User: Which surface of DOPA 4,5-dioxygenase from Dipodascaceae does this 86-residue minibinder cover?

Target: MKDNKPGPNFNANFISYDIHTYYNQNYEGSRQEAKALYDKLVEDFSDEIAKGELNVYDLVDEPAGIHPIGMWEIDFKSPELFSRLVPWYQWNHGNLSVLVHPFSSKGARADHTNHALWIGDRVNLIKDKL

Starting binder: NKIENEEAKETAVAIRYLIVIIFLPLNKDGKLSEEEKEKFLKELDEALELAKKYGLKKLEEQVKEAKESVKNGKKLKLNSHKRPPR

Predicted structure:
């Protein structure tokens, strides 16, 4: 494994990063905004998706696990993608809340609380399930 | 066999890129022209044969799903959640 590249290294204590985009599944305008952002992300990062560097998952139109409303998510491992994706969401998230968090050895509670970044309004996660 | 492994990896990337290229017009515009359908189905048939050749079983299934989406004008999914969202 050849991980000795110049530039920043991600912490060895995490496997990847997840980004969730939340929307109100009961409101068509919110669903359409979420779908438009989803399609824009796929268009803007199509090469990374094809290379397997960025995983993009289907919209989930119902609460699932700790997520109290509709959402869609991505995951990735590279610091290069982190440095591009976070600003991309900052300028494109519109009215939608976005959670950026690690998938780490510190555990899911820490991942979604102490180590979380929110773009836009915070969503109240169902923390009892963490 | 190092050469076959590199060919399989390059093939996997090409197949995934084809699926993304088809996803965008199907899911954004909702409709393909008959000429686009014919072109994409031909490319997907070729992709299916390559996925079989290199034993890329997950991609083989994705190509089959993409073919059905193109034929029926249905929205194409990129990834389903195989685990609960984290």
């Amino acid at each position: 494994m050849k991980d000795n590249k110049p530039g920043p290294n991600f912490n060895a204590n995490f496997i990847s990063y997840d980004i969730h985009t939340y929307y109100n599944q009961n409101y068509e305008g919110s669903r359409q905004e979420a779908k438009a952002l989803y399609d824009k992300l796929v268009e803007d990062f199509s090469d990374e998706i094809a290379k397997g560097e960025l995983n993009v998952y289907d919209l989930v139109d119902e609460p699932a696990g700790i997520h109290p409303i509709g959402m869609w998510e991505i995951d990735f491992k590279s610091p290069e993608l982190f440095s591009r994706l976070v600003p991309w969401y900052q300028w494109n998230h519109g009215n939608l809340s976005v959670l950026v968090h690690p998938f780490s050895s510190k555990g899911a509670r820490a991942d979604h609380t102490n180590h979380a970044l929110w773009i836009g309004d915070r969503v109240n996660l169902i923390k009892d399930k963490l | 066999n190092k050469i076959e492994n590199e060919e399989a990896k390059e093939t996997a990337v090409a197949i995934r890129y084809l699926i993304v290229i088809i996803f965008l017009p199907l899911n954004k515009d909702g409709k393909l022209s008959e000429e686009e359908k014919e072109k994409f189905l031909k490319e997907l048939d070729e992709a299916l044969e390559l996925a079989k050749k290199y034993g890329l079983k997950k991609l083989e299934e994705q190509v089959k799903e993409a073919k059905e989406s193109v034929k029926n004008g249905k929205k194409l999914k990129l990834n389903s959640h195989k685990r609960p969202p984290r």

Model: It covers a helical patch from target K35 to K51, a strand edge around Y57 and D58, and an acidic area formed by D18, E73 and D75. The binder's first helix lies on the patch, and its C-terminal loop runs across the rest. All structures and outcomes here are computed predictions, untested by experiment.

User: What does the binder edit F23->Y do?

Model: The modelled interaction gets stronger, so this variant becomes the baseline, the design that further edits build on. The ring still rests against target Y38 and V42, and now hydrogen bonds to K35 and D39. The added hydroxyl probably suits the polar rim of this hydrophobic patch.

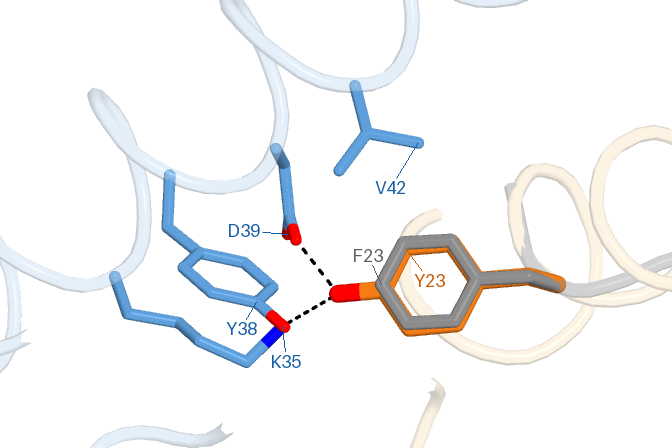
Binder F23->Y near target K35, Y38, D39 and V42, with the old side chain gray, the new one orange and target residues blue. The close-ups each come from a single predicted structure, whose polar contacts are dashed; the description keeps to bonds found in a majority of the models.

User: What about L78->A, S80->Q and R86->K?

Model: The modelled interaction is much weaker, and the variant cannot be placed reliably. In the baseline, binder L78 lies against target Y38 and V42, while binder R86 forms salt bridges with target D18 and D75. Alanine offers less surface and lysine fewer hydrogen bonds, but no edit is isolated.

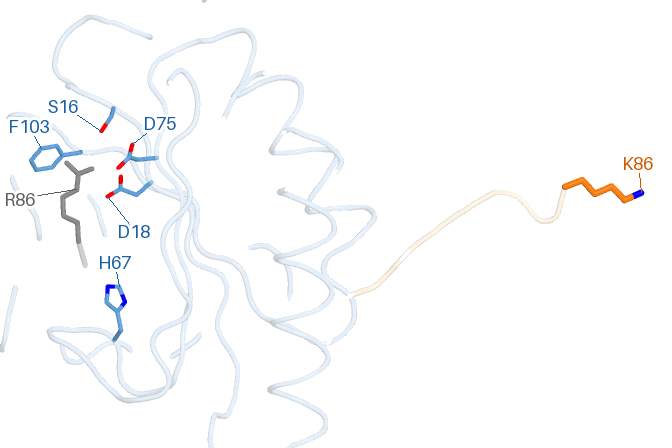
Binder R86->K, laid onto the earlier pose, near target D18, D75 and F103.

User: And V13->H, K77->A and H81->Y?

Model: These greatly weaken the modelled interaction, leaving no dependable pose. Binder V13 normally touches target A50 and K51, binder K77 meets target D58, and binder H81 hydrogen bonds to target E73. Disturbing any of these could contribute.

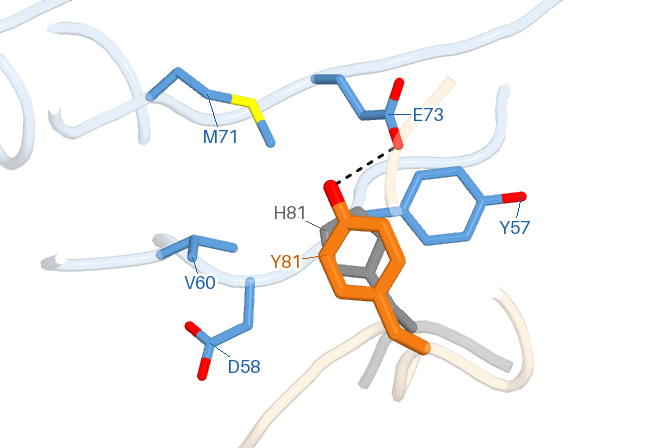
Binder H81->Y near target Y57, D58 and E73.

User: How does N27->Y fare alone?

Model: It makes the modelled interaction much weaker. Tyrosine presses on target K35 and D39, which asparagine only grazes, but binder K77 and L78 lose contacts with target D58. Despite gains elsewhere in the loop, the bulky ring may unsettle its fit along the strand.

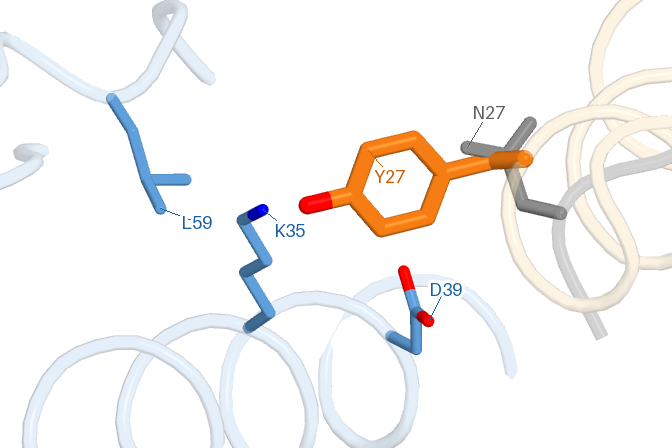
Binder N27->Y near target K35 and D39.

User: What happens with R86->F?

Model: The predicted interaction weakens sharply, and the pose becomes uncertain. Phenylalanine cannot replace arginine's salt bridges to target D18 and D75, which suggests that charge matters here.

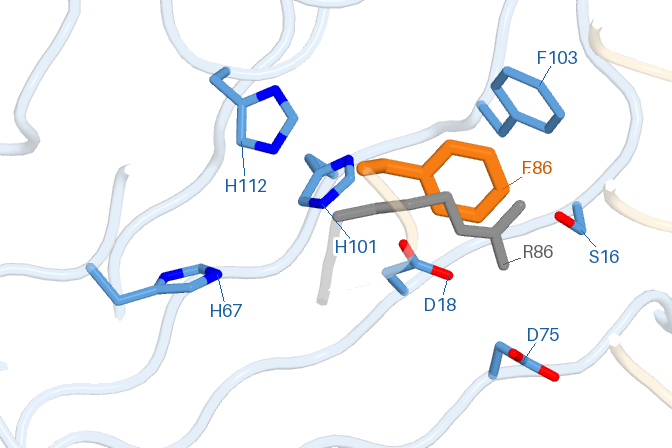
Binder R86->F near target D18, D75 and F103.

User: What of L24->K, K28->R and H81->L?

Model: A much weaker modelled interaction results, with no trustworthy placement. The edits put a charge where binder L24 touches target V42, alter the salt-bridge partner of target E43, and remove a hydrogen-bonding group beside target E73. Their separate effects are unknown.

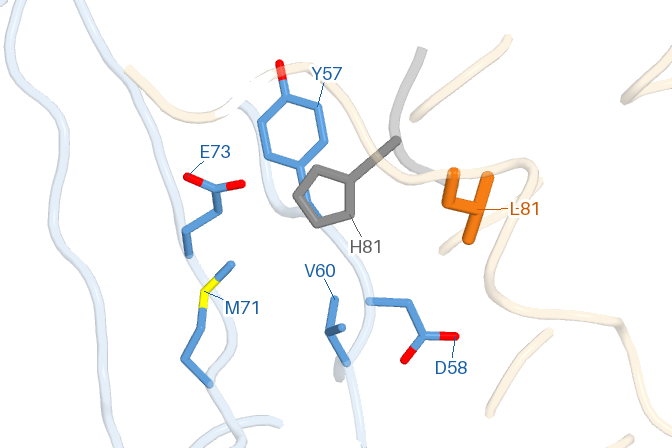
Binder H81->L near target Y57 and E73.

User: How about K9->E, V20->I and K77->S?

Model: Together they strengthen the modelled interaction, and all three enter the baseline. Binder I20 reaches target I49 and A50 as well as S46, plausibly filling the space better than valine. Binder S77 hydrogen bonds to target D58, where lysine only rests, and binder E9 just brushes target K51. No single edit can take the credit.

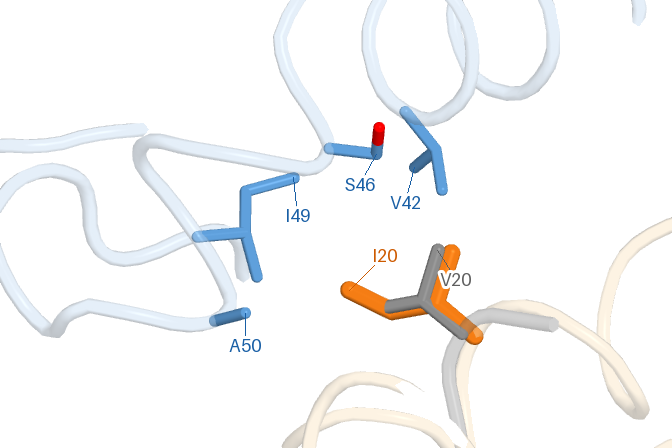
Binder V20->I near target S46, I49 and A50.

User: And E9->I, N79->V and S80->K?

Model: The modelled interaction gets weaker. Binder V79 keeps the backbone pairing with target D58, but other hydrogen bonds to that residue from binder positions 78, 79 and 81 disappear. Binder I9 and K80 make little contact, so a looser fit along the strand may be responsible.

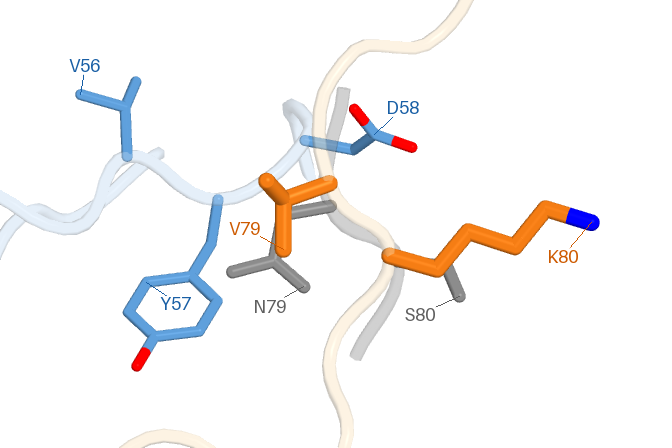
Binder N79->V and S80->K near target V56, Y57 and D58.

User: What does G73->N do?

Model: The modelled interaction is essentially unchanged, so the baseline keeps glycine. Neither residue makes lasting contact with the target.

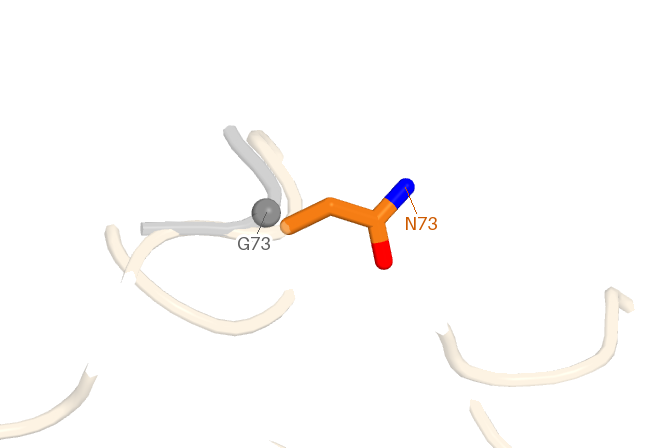
Binder G73->N, with no target residue close enough to draw.

User: What about K28->Q, P85->L and R86->S?

Model: This variant's modelled interaction is far weaker, and its pose shifts. Binder Q28 loses the salt bridge to target E43, binder S86 loses those to target D18 and D75, and binder L85 only skims the surface. The missing charge pairs are a plausible cause.

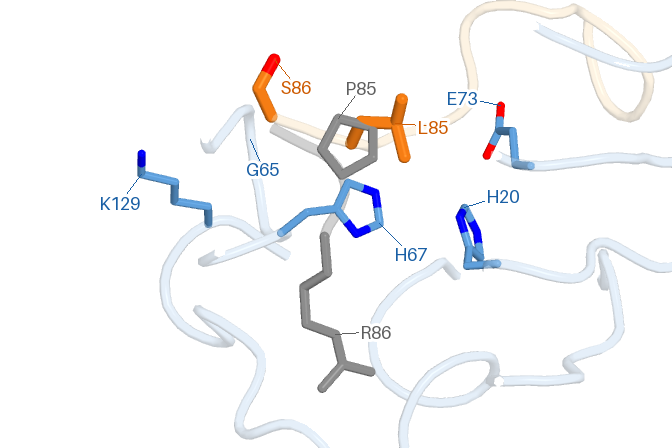
Binder R86->S and P85->L near target H20, G65, H67 and E73, with the old binder laid onto the new pose.

User: And E9->G, R16->Y and R86->L?

Model: The modelled interaction becomes much weaker, with no reliable pose. Leucine cannot pair with the target's acids, and tyrosine may not reproduce the hydrogen bond from binder R16 to the backbone of target A50.

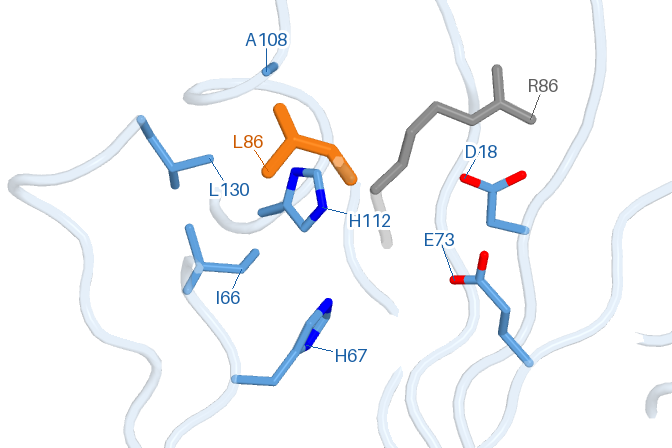
Binder R86->L near target D18, E73 and H112.

User: How do T11->S, L18->I and R83->E fare?

Model: They weaken the modelled interaction. None of these positions touches the target steadily in the baseline or the variant, so contacts do not explain it. Repulsion between binder E83 and the target's acidic area is one possibility.

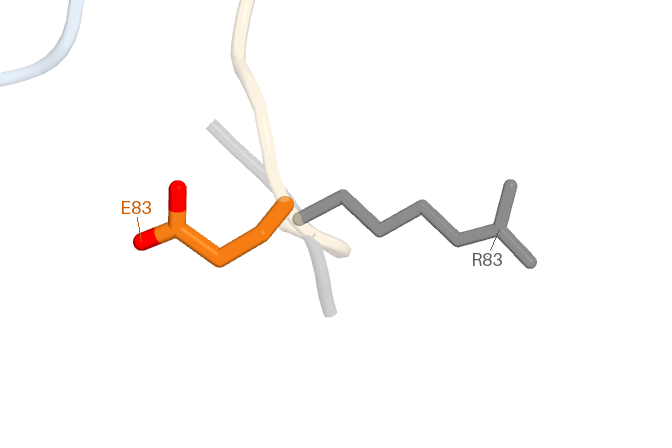
Binder R83->E, with no target residue close enough to draw.

User: What happens with V13->F, Y23->H and H81->L?

Model: The predicted interaction is much weaker, and the binder shifts. Binder H23 keeps target Y38 but loses D39 and V42, while binder L81 gives up all of histidine's contacts. Those losses seem likelier causes than binder F13, which still meets target A50 and K51.

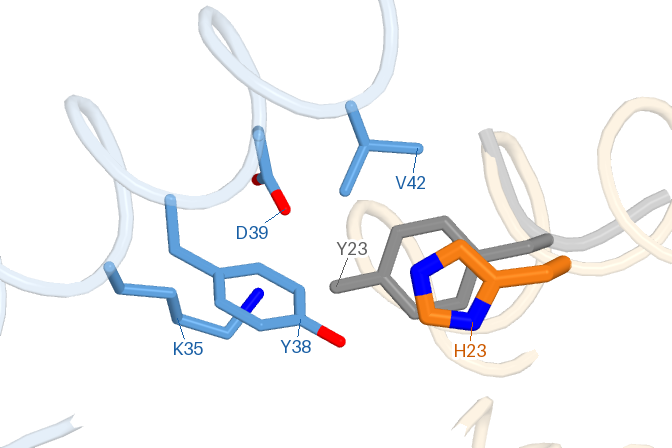
Binder Y23->H near target Y38, D39 and V42.

User: And V13->I alone?

Model: The modelled interaction stays about the same, and valine is kept. Both side chains lie against target A50 and K51, so the extra carbon apparently adds little.

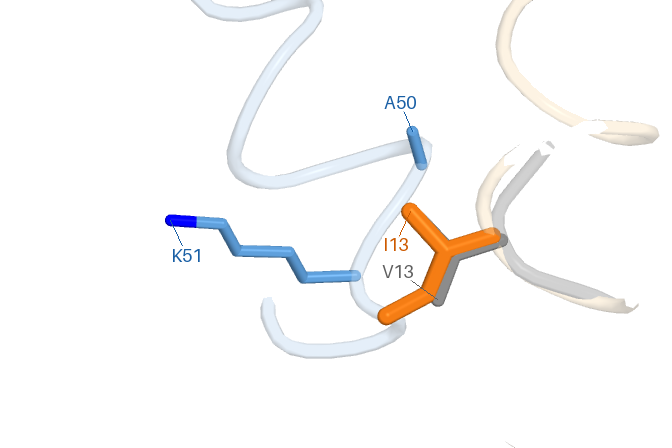
Binder V13->I near target A50 and K51.

User: What about Y17->L, N27->Q and L78->I?

Model: There is no clear change in the modelled interaction, and the baseline stands. Binder L17 loses tyrosine's hydrogen bond to target D47, and binder I78 loses target Y38 and D58. New contacts, including binder Q27 with target D39 and binder R83 with target Y57, may compensate.

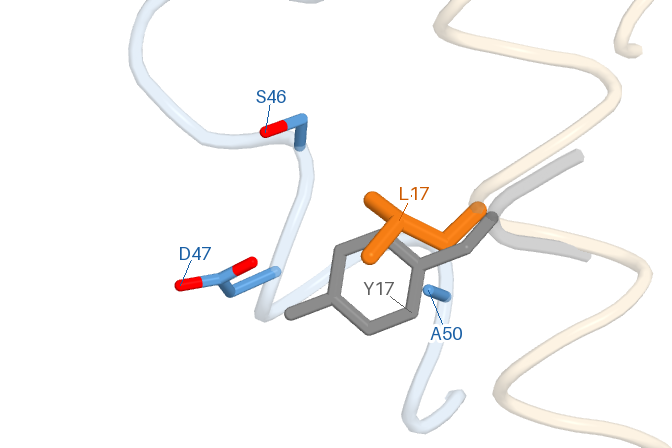
Binder Y17->L near target S46, D47 and A50.

User: How about L24->R, H81->K and P85->Y?

Model: The modelled interaction gets stronger, making this the baseline. Binder Y85 lies against target G65, I66 and K129, replacing proline's contacts with A64 and M71. Binder K81 keeps only target Y57, and binder R24 hardly reaches target E43. Binder R83 gains target D18 and Y57, while binder K28 and R86 lose salt bridges to target E43 and D75, respectively. The rearranged loop may outweigh the losses, though no edit is isolated.

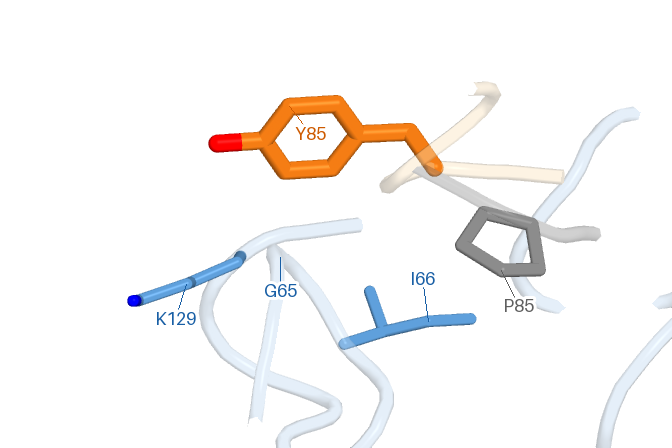
Binder P85->Y near target G65, I66 and K129, with the old binder laid onto the new pose.

User: And R16->K, S77->P and K81->Y?

Model: These leave the modelled interaction far weaker and the placement uncertain. Proline lacks serine's hydrogen-bond donors for target D58, lysine may miss the backbone of target A50, and tyrosine may fit poorly beside target Y57.

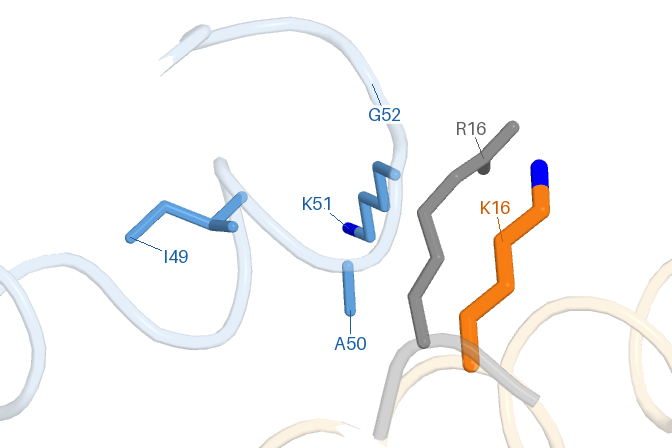
Binder R16->K near target I49, A50 and K51.

User: Which design comes out best, and what does this target want?

Model: The best carries K9->E, V20->I, F23->Y, L24->R, K77->S, H81->K and P85->Y, and its modelled interaction is much stronger than the starting design's, with a confidently predicted interface.

Final binder: NKIENEEAEETAVAIRYLIIIIYRPLNKDGKLSEEEKEKFLKELDEALELAKKYGLKKLEEQVKEAKESVKNGKKLSLNSKKRPYR

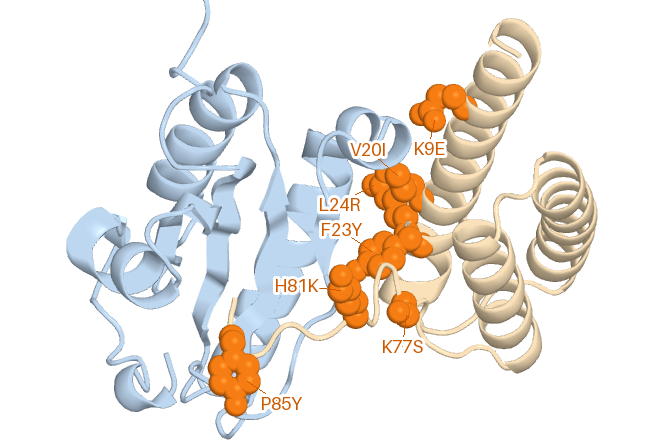
The final complex, with the target pale blue, the binder pale orange and side chains that differ from the start as orange spheres.

On the binder's helix, the predictions favor hydrophobic side chains at 13 and 20 against target A50 and its neighbors, with binder R16 bonding to the backbone there. The clearest preference is tyrosine at 23, whose ring covers target Y38 and V42 while its hydroxyl can reach D39.

In the binder's loop, they favor S77, L78 and N79 hydrogen bonding to target D58, largely through their backbones, and arginines at 83 and 86 facing the target's acids. Binder Y85 fits beside target I66, though it, like binder I20, S77 and K81, is supported only in combination with other edits.

The predictions argue against tyrosine at binder position 27 and against replacing R86, since every variant lacking it has a much weaker modelled interaction. Less certainly, they disfavor an acid at 83 and leucine or tyrosine at 81.